Biochemist: The target is an acylphosphatase from Bacillota, with this sequence: MKTYKLLARGRVQGVGFRYTCTSLAKKVNVFGSVKNLANGDVEIILQGEGNNREEFITQIKNNQVNSAAQVESLEVIDTYDAQEMNDFQIRY

The starting binder is a nanobody of 118 residues: EVQLVESGGGLVQPGGSLRLSCAASDYTSSIKGVGWYRQAPGKGREFVAAILRSGSTFYADSVKGRFTISRDNSKNTVYLQMNSLRAEDTAVYYCAAELGRDYNRPYWGQGTQVTVSS

Here is the predicted structure of the unmutated complex.
Amino acid sequence: MKTYKLLARGRVQGVGFRYTCTSLAKKVNVFGSVKNLANGDVEIILQGEGNNREEFITQIKNNQVNSAAQVESLEVIDTYDAQEMNDFQIRY
Amino acid sequence: EVQLVESGGGLVQPGGSLRLSCAASDYTSSIKGVGWYRQAPGKGREFVAAILRSGSTFYADSVKGRFTISRDNSKNTVYLQMNSLRAEDTAVYYCAAELGRDYNRPYWGQGTQVTVSS
Repeated sequence: MKTYKLLARGRVQGVGFRYTCTSLAKKVNVFGSVKNLANGDVEIILQGEGNNREEFITQIKNNQVNSAAQVESLEVIDTYDAQEMNDFQIRY
Repeated sequence: EVQLVESGGGLVQPGGSLRLSCAASDYTSSIKGVGWYRQAPGKGREFVAAILRSGSTFYADSVKGRFTISRDNSKNTVYLQMNSLRAEDTAVYYCAAELGRDYNRPYWGQGTQVTVSS
């Protein structure tokens, strides 16, 4: 399963951003995980059909789902094949 | 070190209510939020609700309108009021306390079983 690793920068920790990602992922039918990084960034692992994946990315990138968060950048930093995921979880 | 103790689980009929409690040993500025998660047999752990230190609340779509998360700072306790319970709400419910930018592992409670059955 084609898998995308995204890096979100900005005011993305301590503002409910990870919870927002889980809700959006279920709404647009994508799978993966979301994790706070020690440097203040958020890592997102993403699997999904192209239209669904692009909708997820667009809403996050445009700050359409969480007014307390301010995503300043959202970049695909890796693409690889991995085992198919069937949910979207917060990881630690 | 934060220790979390969950309580309030049990057996309830569909349509019923339960209130879960998550008592913390130390409700300090290092705790940025408390969340509730649940895990049904054979499934992954699912986000349910969270409350941040700011008072902001977040809910999974599946529980929005039925569950309410709240906090009593005087008792160092976060509550999950669960109304209109359904069979699909059956799970072990866990609370977790999350630290801020210094990112430590979240502190998990032991879990409390909620069973919704007629």

What does the site look like?

Structural biologist: On the target, a loop from Gln13 to Gly16 leads into a helix bearing Arg18, Tyr19, Ser23 and Lys26. Nearby lie the stretch from Asn36 to Ala38 and the tail, with Gln89, Ile90 and Tyr92. Numbering is sequential along each chain, not by an antibody scheme. All structures and all verdicts on binding here come from computation, not measurement.

Biochemist: How does the nanobody sit there?

Structural biologist: Its Phe47, Ala50 and Phe58 gather around the target's Tyr19, while its Tyr37, Pro106 and Trp108 meet Tyr92. Its Glu98 pairs with Arg18, and its Glu46 with Lys26. Each design makes replacements in the best nanobody so far, the incumbent, and is compared with it.

Biochemist: What happens with lysine in place of Pro106, in CDR3?

Structural biologist: That is predicted to be strongly deleterious. Proline rests against the target's Tyr92, whereas the lysine design has no reliable placement. A flexible, charged chain may be a poor substitute for a compact ring that also restrains the loop.

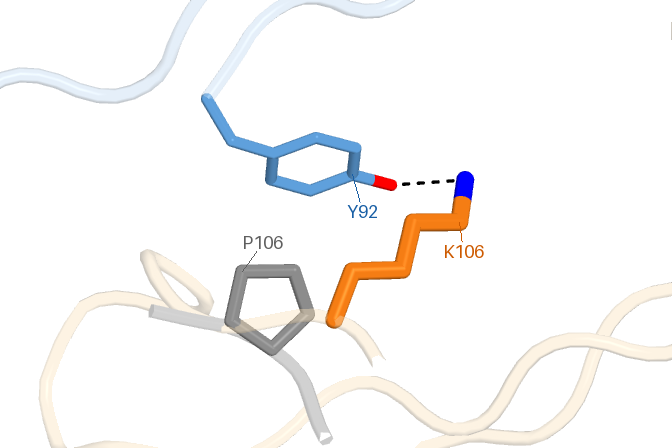
Lysine in place of Pro106 near Tyr92, with the old side chain gray, the new one orange and the target blue. Dashes in these pictures mark polar contacts in a single prediction; the text goes by what most predictions agree on, which may be fewer bonds.

Biochemist: And serine in place of Gly33 in CDR1, with tryptophan in place of Arg53 and tyrosine in place of Phe58 in CDR2?

Structural biologist: The combination is predicted to be strongly beneficial, and becomes the incumbent. Tyr58 keeps the ring's contacts with the target's Gly16 and Tyr19 and adds a hydrogen bond to the Val15 backbone. Ser33 grazes Tyr19, while neither residue at 53 makes a lasting contact. The binder's Phe47 gains a backbone hydrogen bond to Gln89, and the salt bridge to Lys26 goes. The new hydroxyl at 58 is a plausible contributor, but no single replacement can be credited.

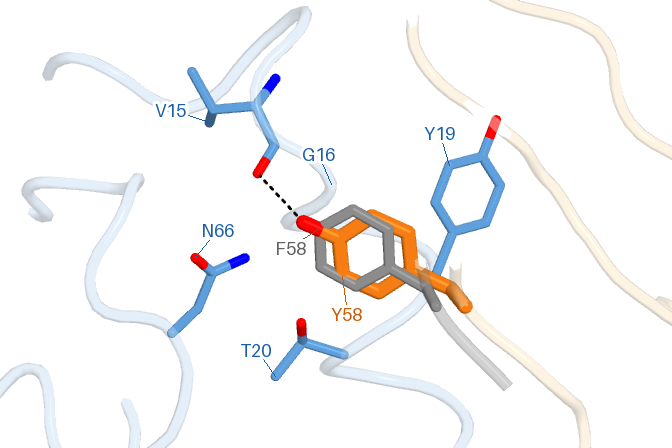
Tyrosine in place of Phe58, with the target's Val15, Gly16 and Tyr19.

Biochemist: What about aspartate in place of Ser33, asparagine in place of Glu98 and histidine in place of Tyr103?

Structural biologist: These are predicted to be strongly deleterious, and the binding mode becomes uncertain. In the incumbent's CDR3, Glu98 pairs with the target's Arg18 and hydrogen bonds to Tyr92, while Tyr103 lies against Gln13 and Gly14, its backbone bonded to Asn36. Asparagine cannot form a salt bridge, which may matter, though the blame could be shared.

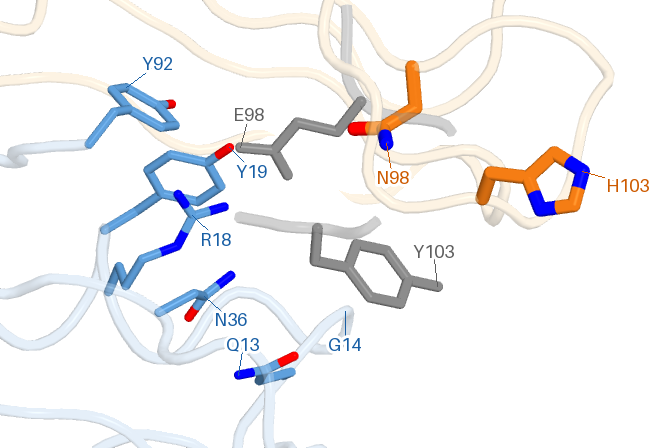
Histidine in place of Tyr103 and asparagine in place of Glu98, overlaid on the earlier pose near the target's Gln13, Gly14, Arg18 and Tyr92.

Biochemist: Suppose the only change is tyrosine in place of Glu98.

Structural biologist: That alone is predicted to be strongly deleterious, leaving no trustworthy pose. Glutamate serves both Arg18 and Tyr92 on the target. Tyrosine can still hydrogen bond, but it is bulky and uncharged, so I infer that this spot prefers a slim, acidic side chain.

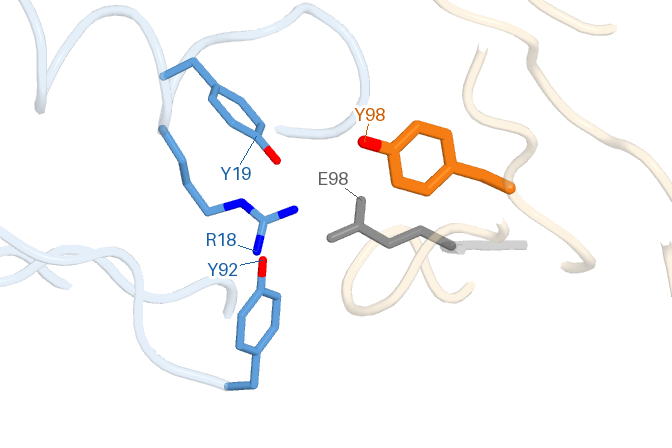
Tyrosine in place of Glu98, with the target's Arg18, Tyr19 and Tyr92.

Biochemist: How does phenylalanine in place of Ser33 fare?

Structural biologist: It is predicted to be highly deleterious. Serine only brushes the target's Tyr19, and phenylalanine makes fuller contact, so the contacts do not explain the loss. Perhaps a large ring crowds a tyrosine that the binder already surrounds.

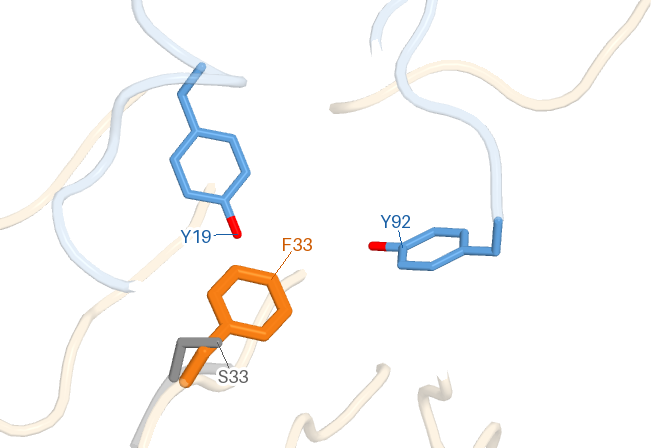
Phenylalanine in place of Ser33, with the target's Tyr19 and Tyr92.

Biochemist: Take aspartate in place of Glu98, phenylalanine in place of Tyr103 and aspartate in place of Pro106.

Structural biologist: Together they are predicted to be strongly deleterious, with no dependable pose. Asp98 keeps the charge but may fall short of the target's Arg18. Phe103 lacks the hydroxyl, and Asp106 puts a charge where proline met Tyr92. Their effects cannot be separated.

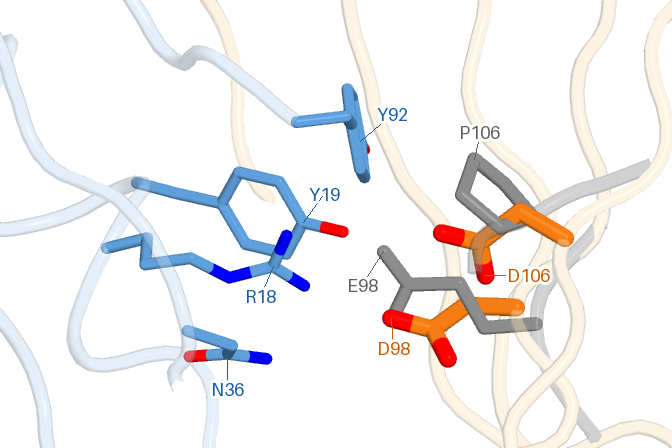
Aspartate in place of both Glu98 and Pro106, overlaid on the earlier pose near the target's Arg18 and Tyr92.

Biochemist: What of histidine in place of Tyr59, in CDR2?

Structural biologist: It is predicted to be neutral, and the incumbent stays. Either ring only skims the target's Ser23, so there is probably little to gain or lose.

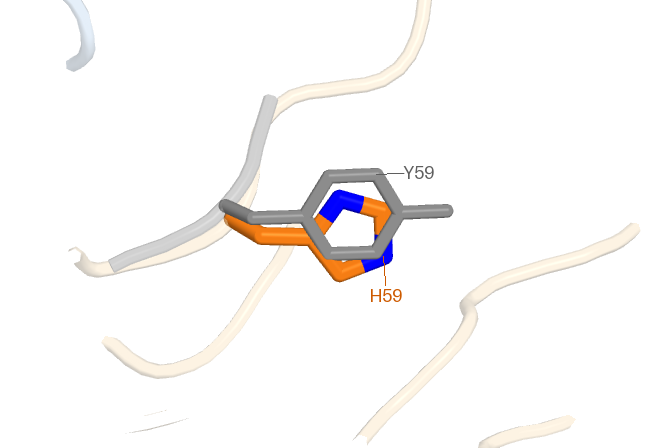
Histidine in place of Tyr59, with no target residue close enough to be drawn.

Biochemist: And valine in place of Leu52, asparagine in place of Tyr103 and phenylalanine in place of Asn104?

Structural biologist: This design is predicted to be strongly deleterious. In CDR2, Val52 meets the target's Tyr19, where leucine met Val15. Asn103 keeps Gln13 and the backbone bond to Asn36 but loses Gly14. Phe104 touches Asn36, Leu37 and Ala38, as asparagine did. Thinner coverage of the target's loop could be the cost, though none of these changes is isolated.

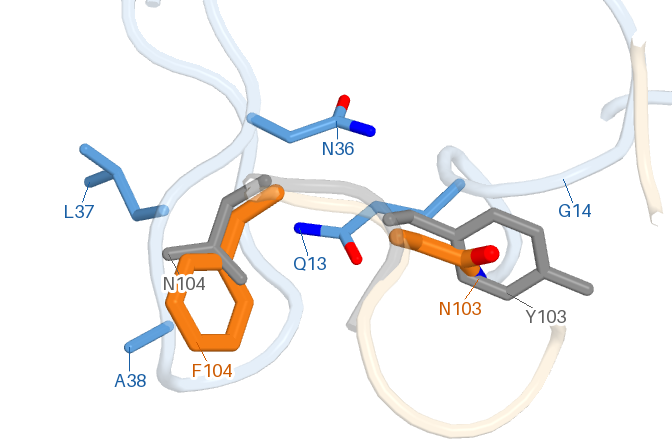
Phenylalanine in place of Asn104 and asparagine in place of Tyr103, with the target's Gln13, Gly14, Asn36, Leu37 and Ala38.

Biochemist: What if valine in place of Leu52 comes with arginine in place of Tyr58 and leucine in place of Tyr103?

Structural biologist: That set is predicted to be strongly deleterious, and its placement is unclear. All the old residues touch the target's loop from Gln13 to Gly16. Exposed glycine backbone offers a surface for flat rings, so removing both tyrosines plausibly hurts.

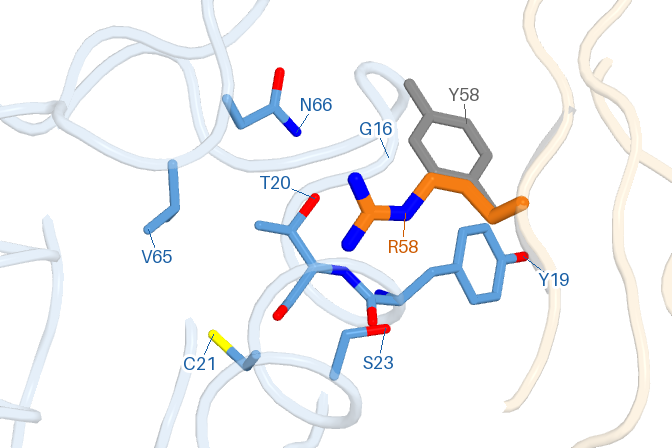
Arginine in place of Tyr58, overlaid on the earlier pose near the target's Gly16, Tyr19 and Thr20.

Biochemist: How about phenylalanine in place of Tyr59?

Structural biologist: The replacement is predicted to be neutral and is not kept. The faint contact with the target's Ser23 persists, suggesting that this hydroxyl does little for the interface.

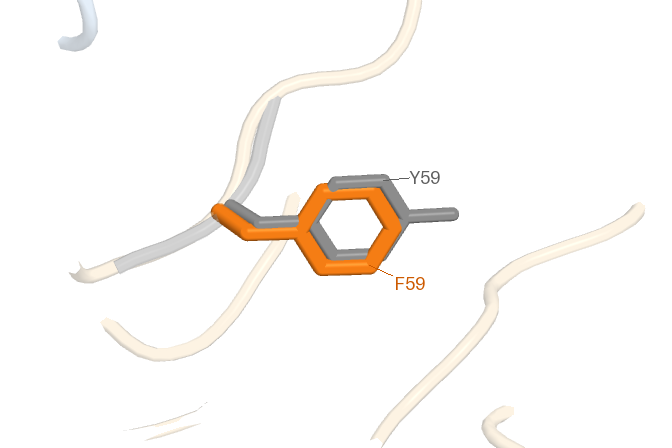
Phenylalanine in place of Tyr59, with no target residue near enough to show.

Biochemist: And serine in place of Asn104, in CDR3?

Structural biologist: This is predicted to be beneficial, and gives the new incumbent. Serine stays against the target's Asn36 and Leu37 but gives up Ala38. The neighboring Tyr103 now also leans on Asn36. A smaller polar residue may let the loop settle better, although the contacts alone do not establish why.

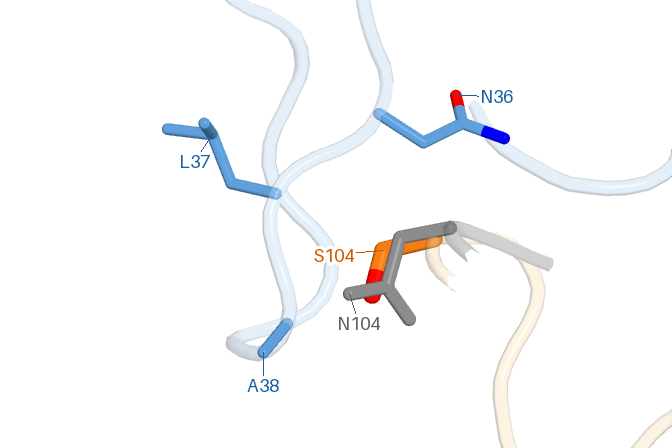
Serine in place of Asn104, with the target's Asn36, Leu37 and Ala38.

Biochemist: What follows from glutamate in place of Lys32, glycine in place of Asp102 and threonine in place of Ser104?

Structural biologist: The trio is predicted to be strongly deleterious. Glu32 reaches the target's Gly14, where lysine had no stable contact, and Gly102 grazes Ala38 as aspartate did. Thr104 trades Asn36 for Ala38. Although Glu98 gains packing against Tyr92, the unchanged Tyr103 loses Gln13, Gly14 and its backbone bond to Asn36. That disturbance of CDR3 may be the cost, whichever replacement causes it.

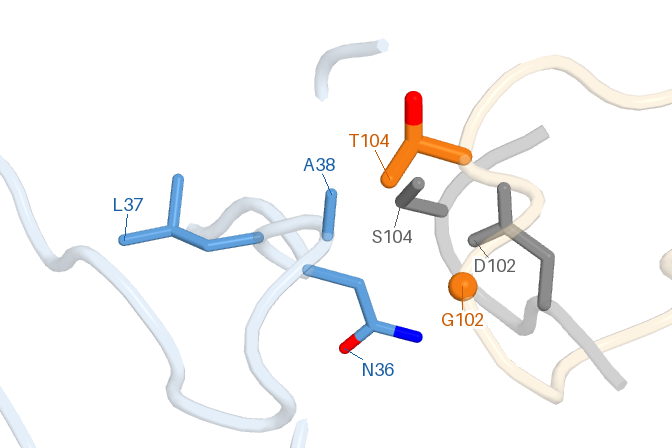
Threonine in place of Ser104 and glycine in place of Asp102, with the target's Asn36, Leu37 and Ala38.

Biochemist: Consider phenylalanine in place of Leu52, leucine in place of Tyr59 and isoleucine in place of Glu98.

Structural biologist: They are predicted to be highly deleterious, with no credible pose. Isoleucine cannot reproduce glutamate's polar bonds to the target's Arg18 and Tyr92, which fits the earlier losses involving 98. Extra bulk beside Val15, or the change near Ser23, could also contribute.

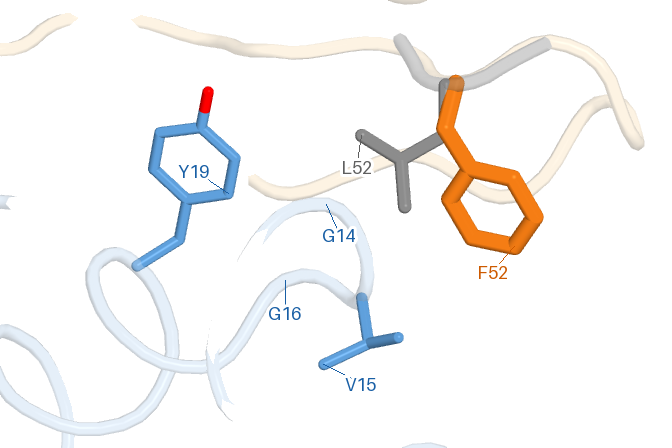
Phenylalanine in place of Leu52, overlaid on the earlier pose near the target's Gly14, Val15, Gly16 and Tyr19.

Biochemist: What does aspartate in place of Ser104 do?

Structural biologist: It is predicted to be strongly deleterious. The nanobody adopts a different pose, in which residue 104 leaves the target's Asn36 and Leu37, makes a backbone hydrogen bond with Arg18 and lies against Tyr92. Since the similarly sized asparagine sat in the original spot, the charge is the likelier problem.

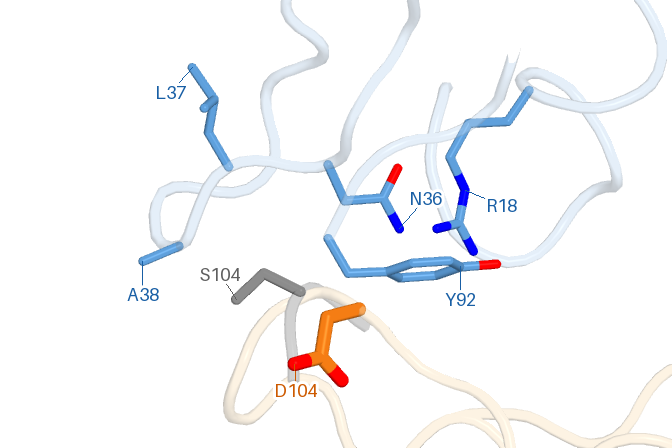
Aspartate in place of Ser104, with the target's Arg18, Asn36, Leu37 and Tyr92.

Biochemist: And isoleucine in place of Tyr103?

Structural biologist: A strongly deleterious effect is predicted. Isoleucine retains only the target's Gln13, losing Gly14 and Asn36, backbone hydrogen bond included. Hydrophobicity alone seems insufficient; tyrosine's long, flat shape probably helps it span these residues.

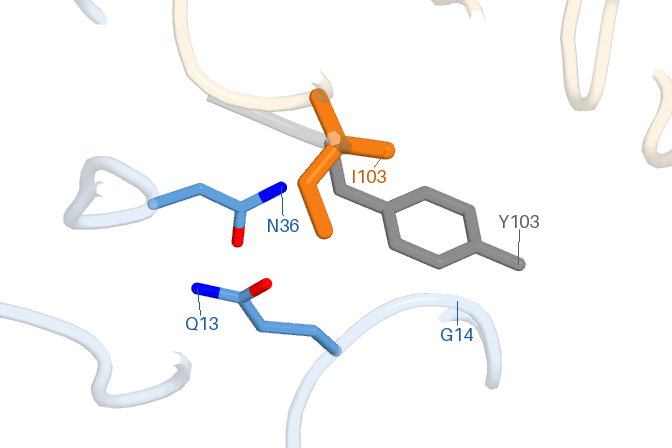
Isoleucine in place of Tyr103, with the target's Gln13, Gly14 and Asn36.

Biochemist: What about lysine in place of Ser33, arginine in place of Tyr58 and alanine in place of Ser104?

Structural biologist: The design is predicted to be strongly deleterious and cannot be placed with confidence. It removes the ring over the target's Gly16 and Tyr19 and the hydroxyl beside Asn36, and adds long, positive chains facing a helix that carries Arg18. Any of these could be responsible.

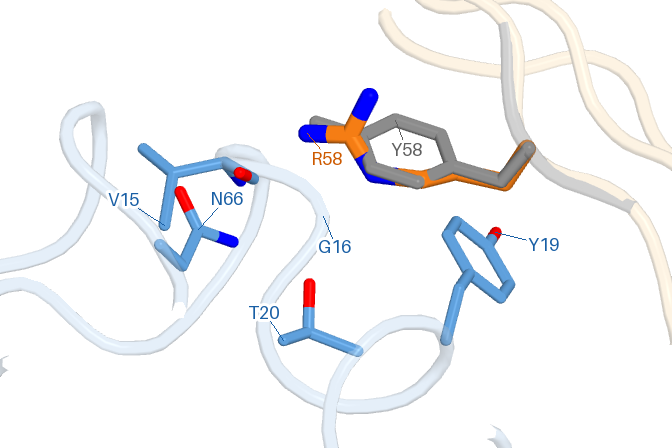
Arginine in place of Tyr58, overlaid on the earlier pose near the target's Val15, Gly16 and Tyr19.

Biochemist: How does valine in place of Pro106 turn out?

Structural biologist: It is predicted to be highly deleterious. Valine still touches the target's Tyr92. Glu98 even gains a hydrogen bond to Tyr19 and packing against Tyr92, and Asp102 a backbone bond to Asn36. But the framework's Tyr37 loses its packing against Ile90 and Tyr92, and Phe47 its bond to Gln89. Proline may hold CDR3 in a shape that lets the framework meet the target's tail, which would also fit the lysine result.

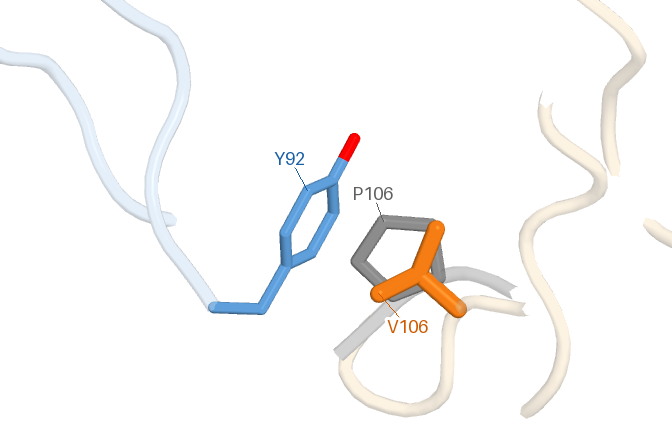
Valine in place of Pro106 beside the target's Tyr92, with the old binder overlaid on the new pose.

Biochemist: And alanine in place of Ser33, leucine in place of Asp102 and glutamate in place of Tyr103?

Structural biologist: These are predicted to be strongly deleterious, and no clear pose emerges. Ser33 and Asp102 only brush the target, at Tyr19 and Ala38 respectively. I suspect the loss of Tyr103's ring over Gln13, Gly14 and Asn36, though this design cannot prove it.

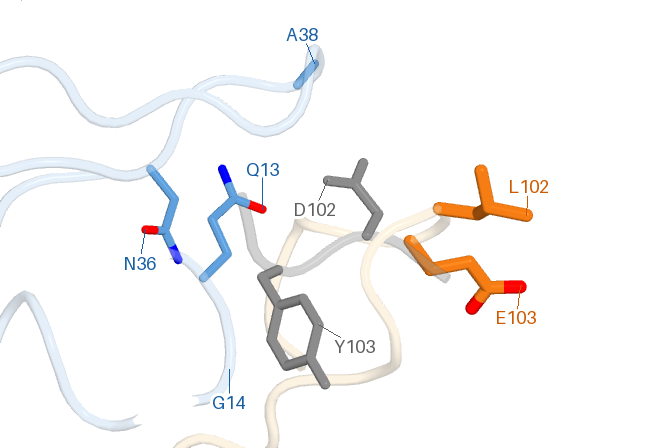
Glutamate in place of Tyr103 and leucine in place of Asp102, overlaid on the earlier pose near the target's Gln13, Gly14, Asn36 and Ala38.

Biochemist: What happens with serine in place of Tyr58?

Structural biologist: It is predicted to be strongly deleterious, with the binding mode left unresolved. Serine has a hydroxyl too, but presumably cannot carry it as far as the target's Val15 backbone, and it has no ring to cover Gly16 and Tyr19.

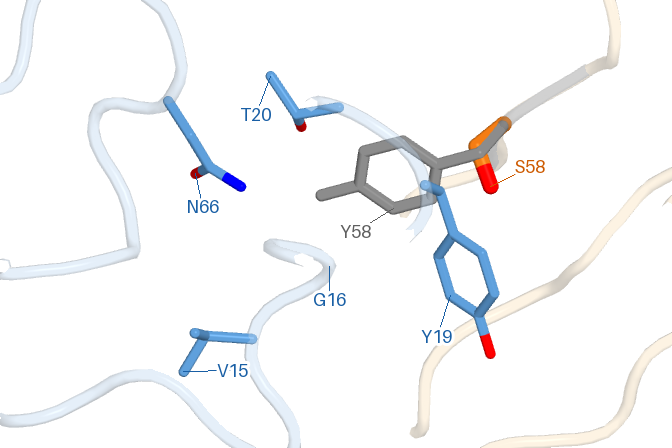
Serine in place of Tyr58, overlaid on the earlier pose near the target's Val15, Gly16 and Tyr19.

Biochemist: Which design is best overall?

Structural biologist: The one carrying Ser33, Trp53, Tyr58 and Ser104. It is predicted to bind far better than the starting nanobody, with a confidently modelled interface. Its sequence is: EVQLVESGGGLVQPGGSLRLSCAASDYTSSIKSVGWYRQAPGKGREFVAAILWSGSTYYADSVKGRFTISRDNSKNTVYLQMNSLRAEDTAVYYCAAELGRDYSRPYWGQGTQVTVSS

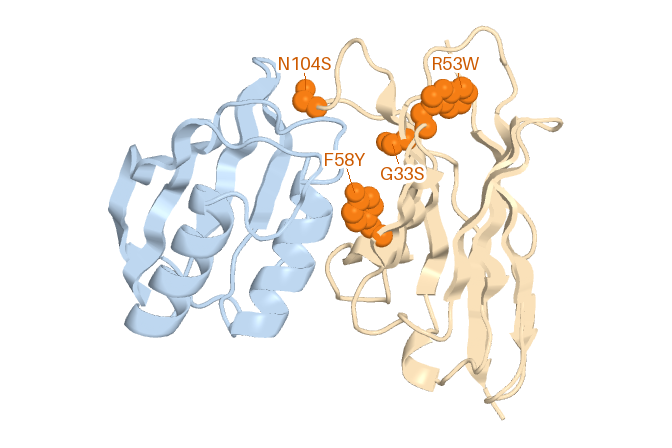
The final complex, with the target pale blue, the binder pale orange and side chains that differ from the start as orange spheres.

Biochemist: So what does this target want from a binder?

Structural biologist: The predictions favor tyrosine at binder position 58, covering the target's Gly16 and Tyr19 and bonding to the Val15 backbone, and another at 103, spanning Gln13, Gly14 and Asn36. They favor glutamate at 98 for Arg18 and Tyr92, proline at 106 against Tyr92, and a small, uncharged serine at 104 beside Asn36 and Leu37. The binder's Tyr37, Phe47, Ala50, Leu52 and Trp108 complete the modelled contact with Val15, Tyr19 and the tail, though none is varied alone. Position 59 tolerates other rings.

They disfavor a bulky ring at 33, a negative charge at 104, and giving up the rings at 58 and 103, the acid at 98 or the proline at 106. A new local contact is no guarantee of better predicted binding, especially when it displaces contacts elsewhere.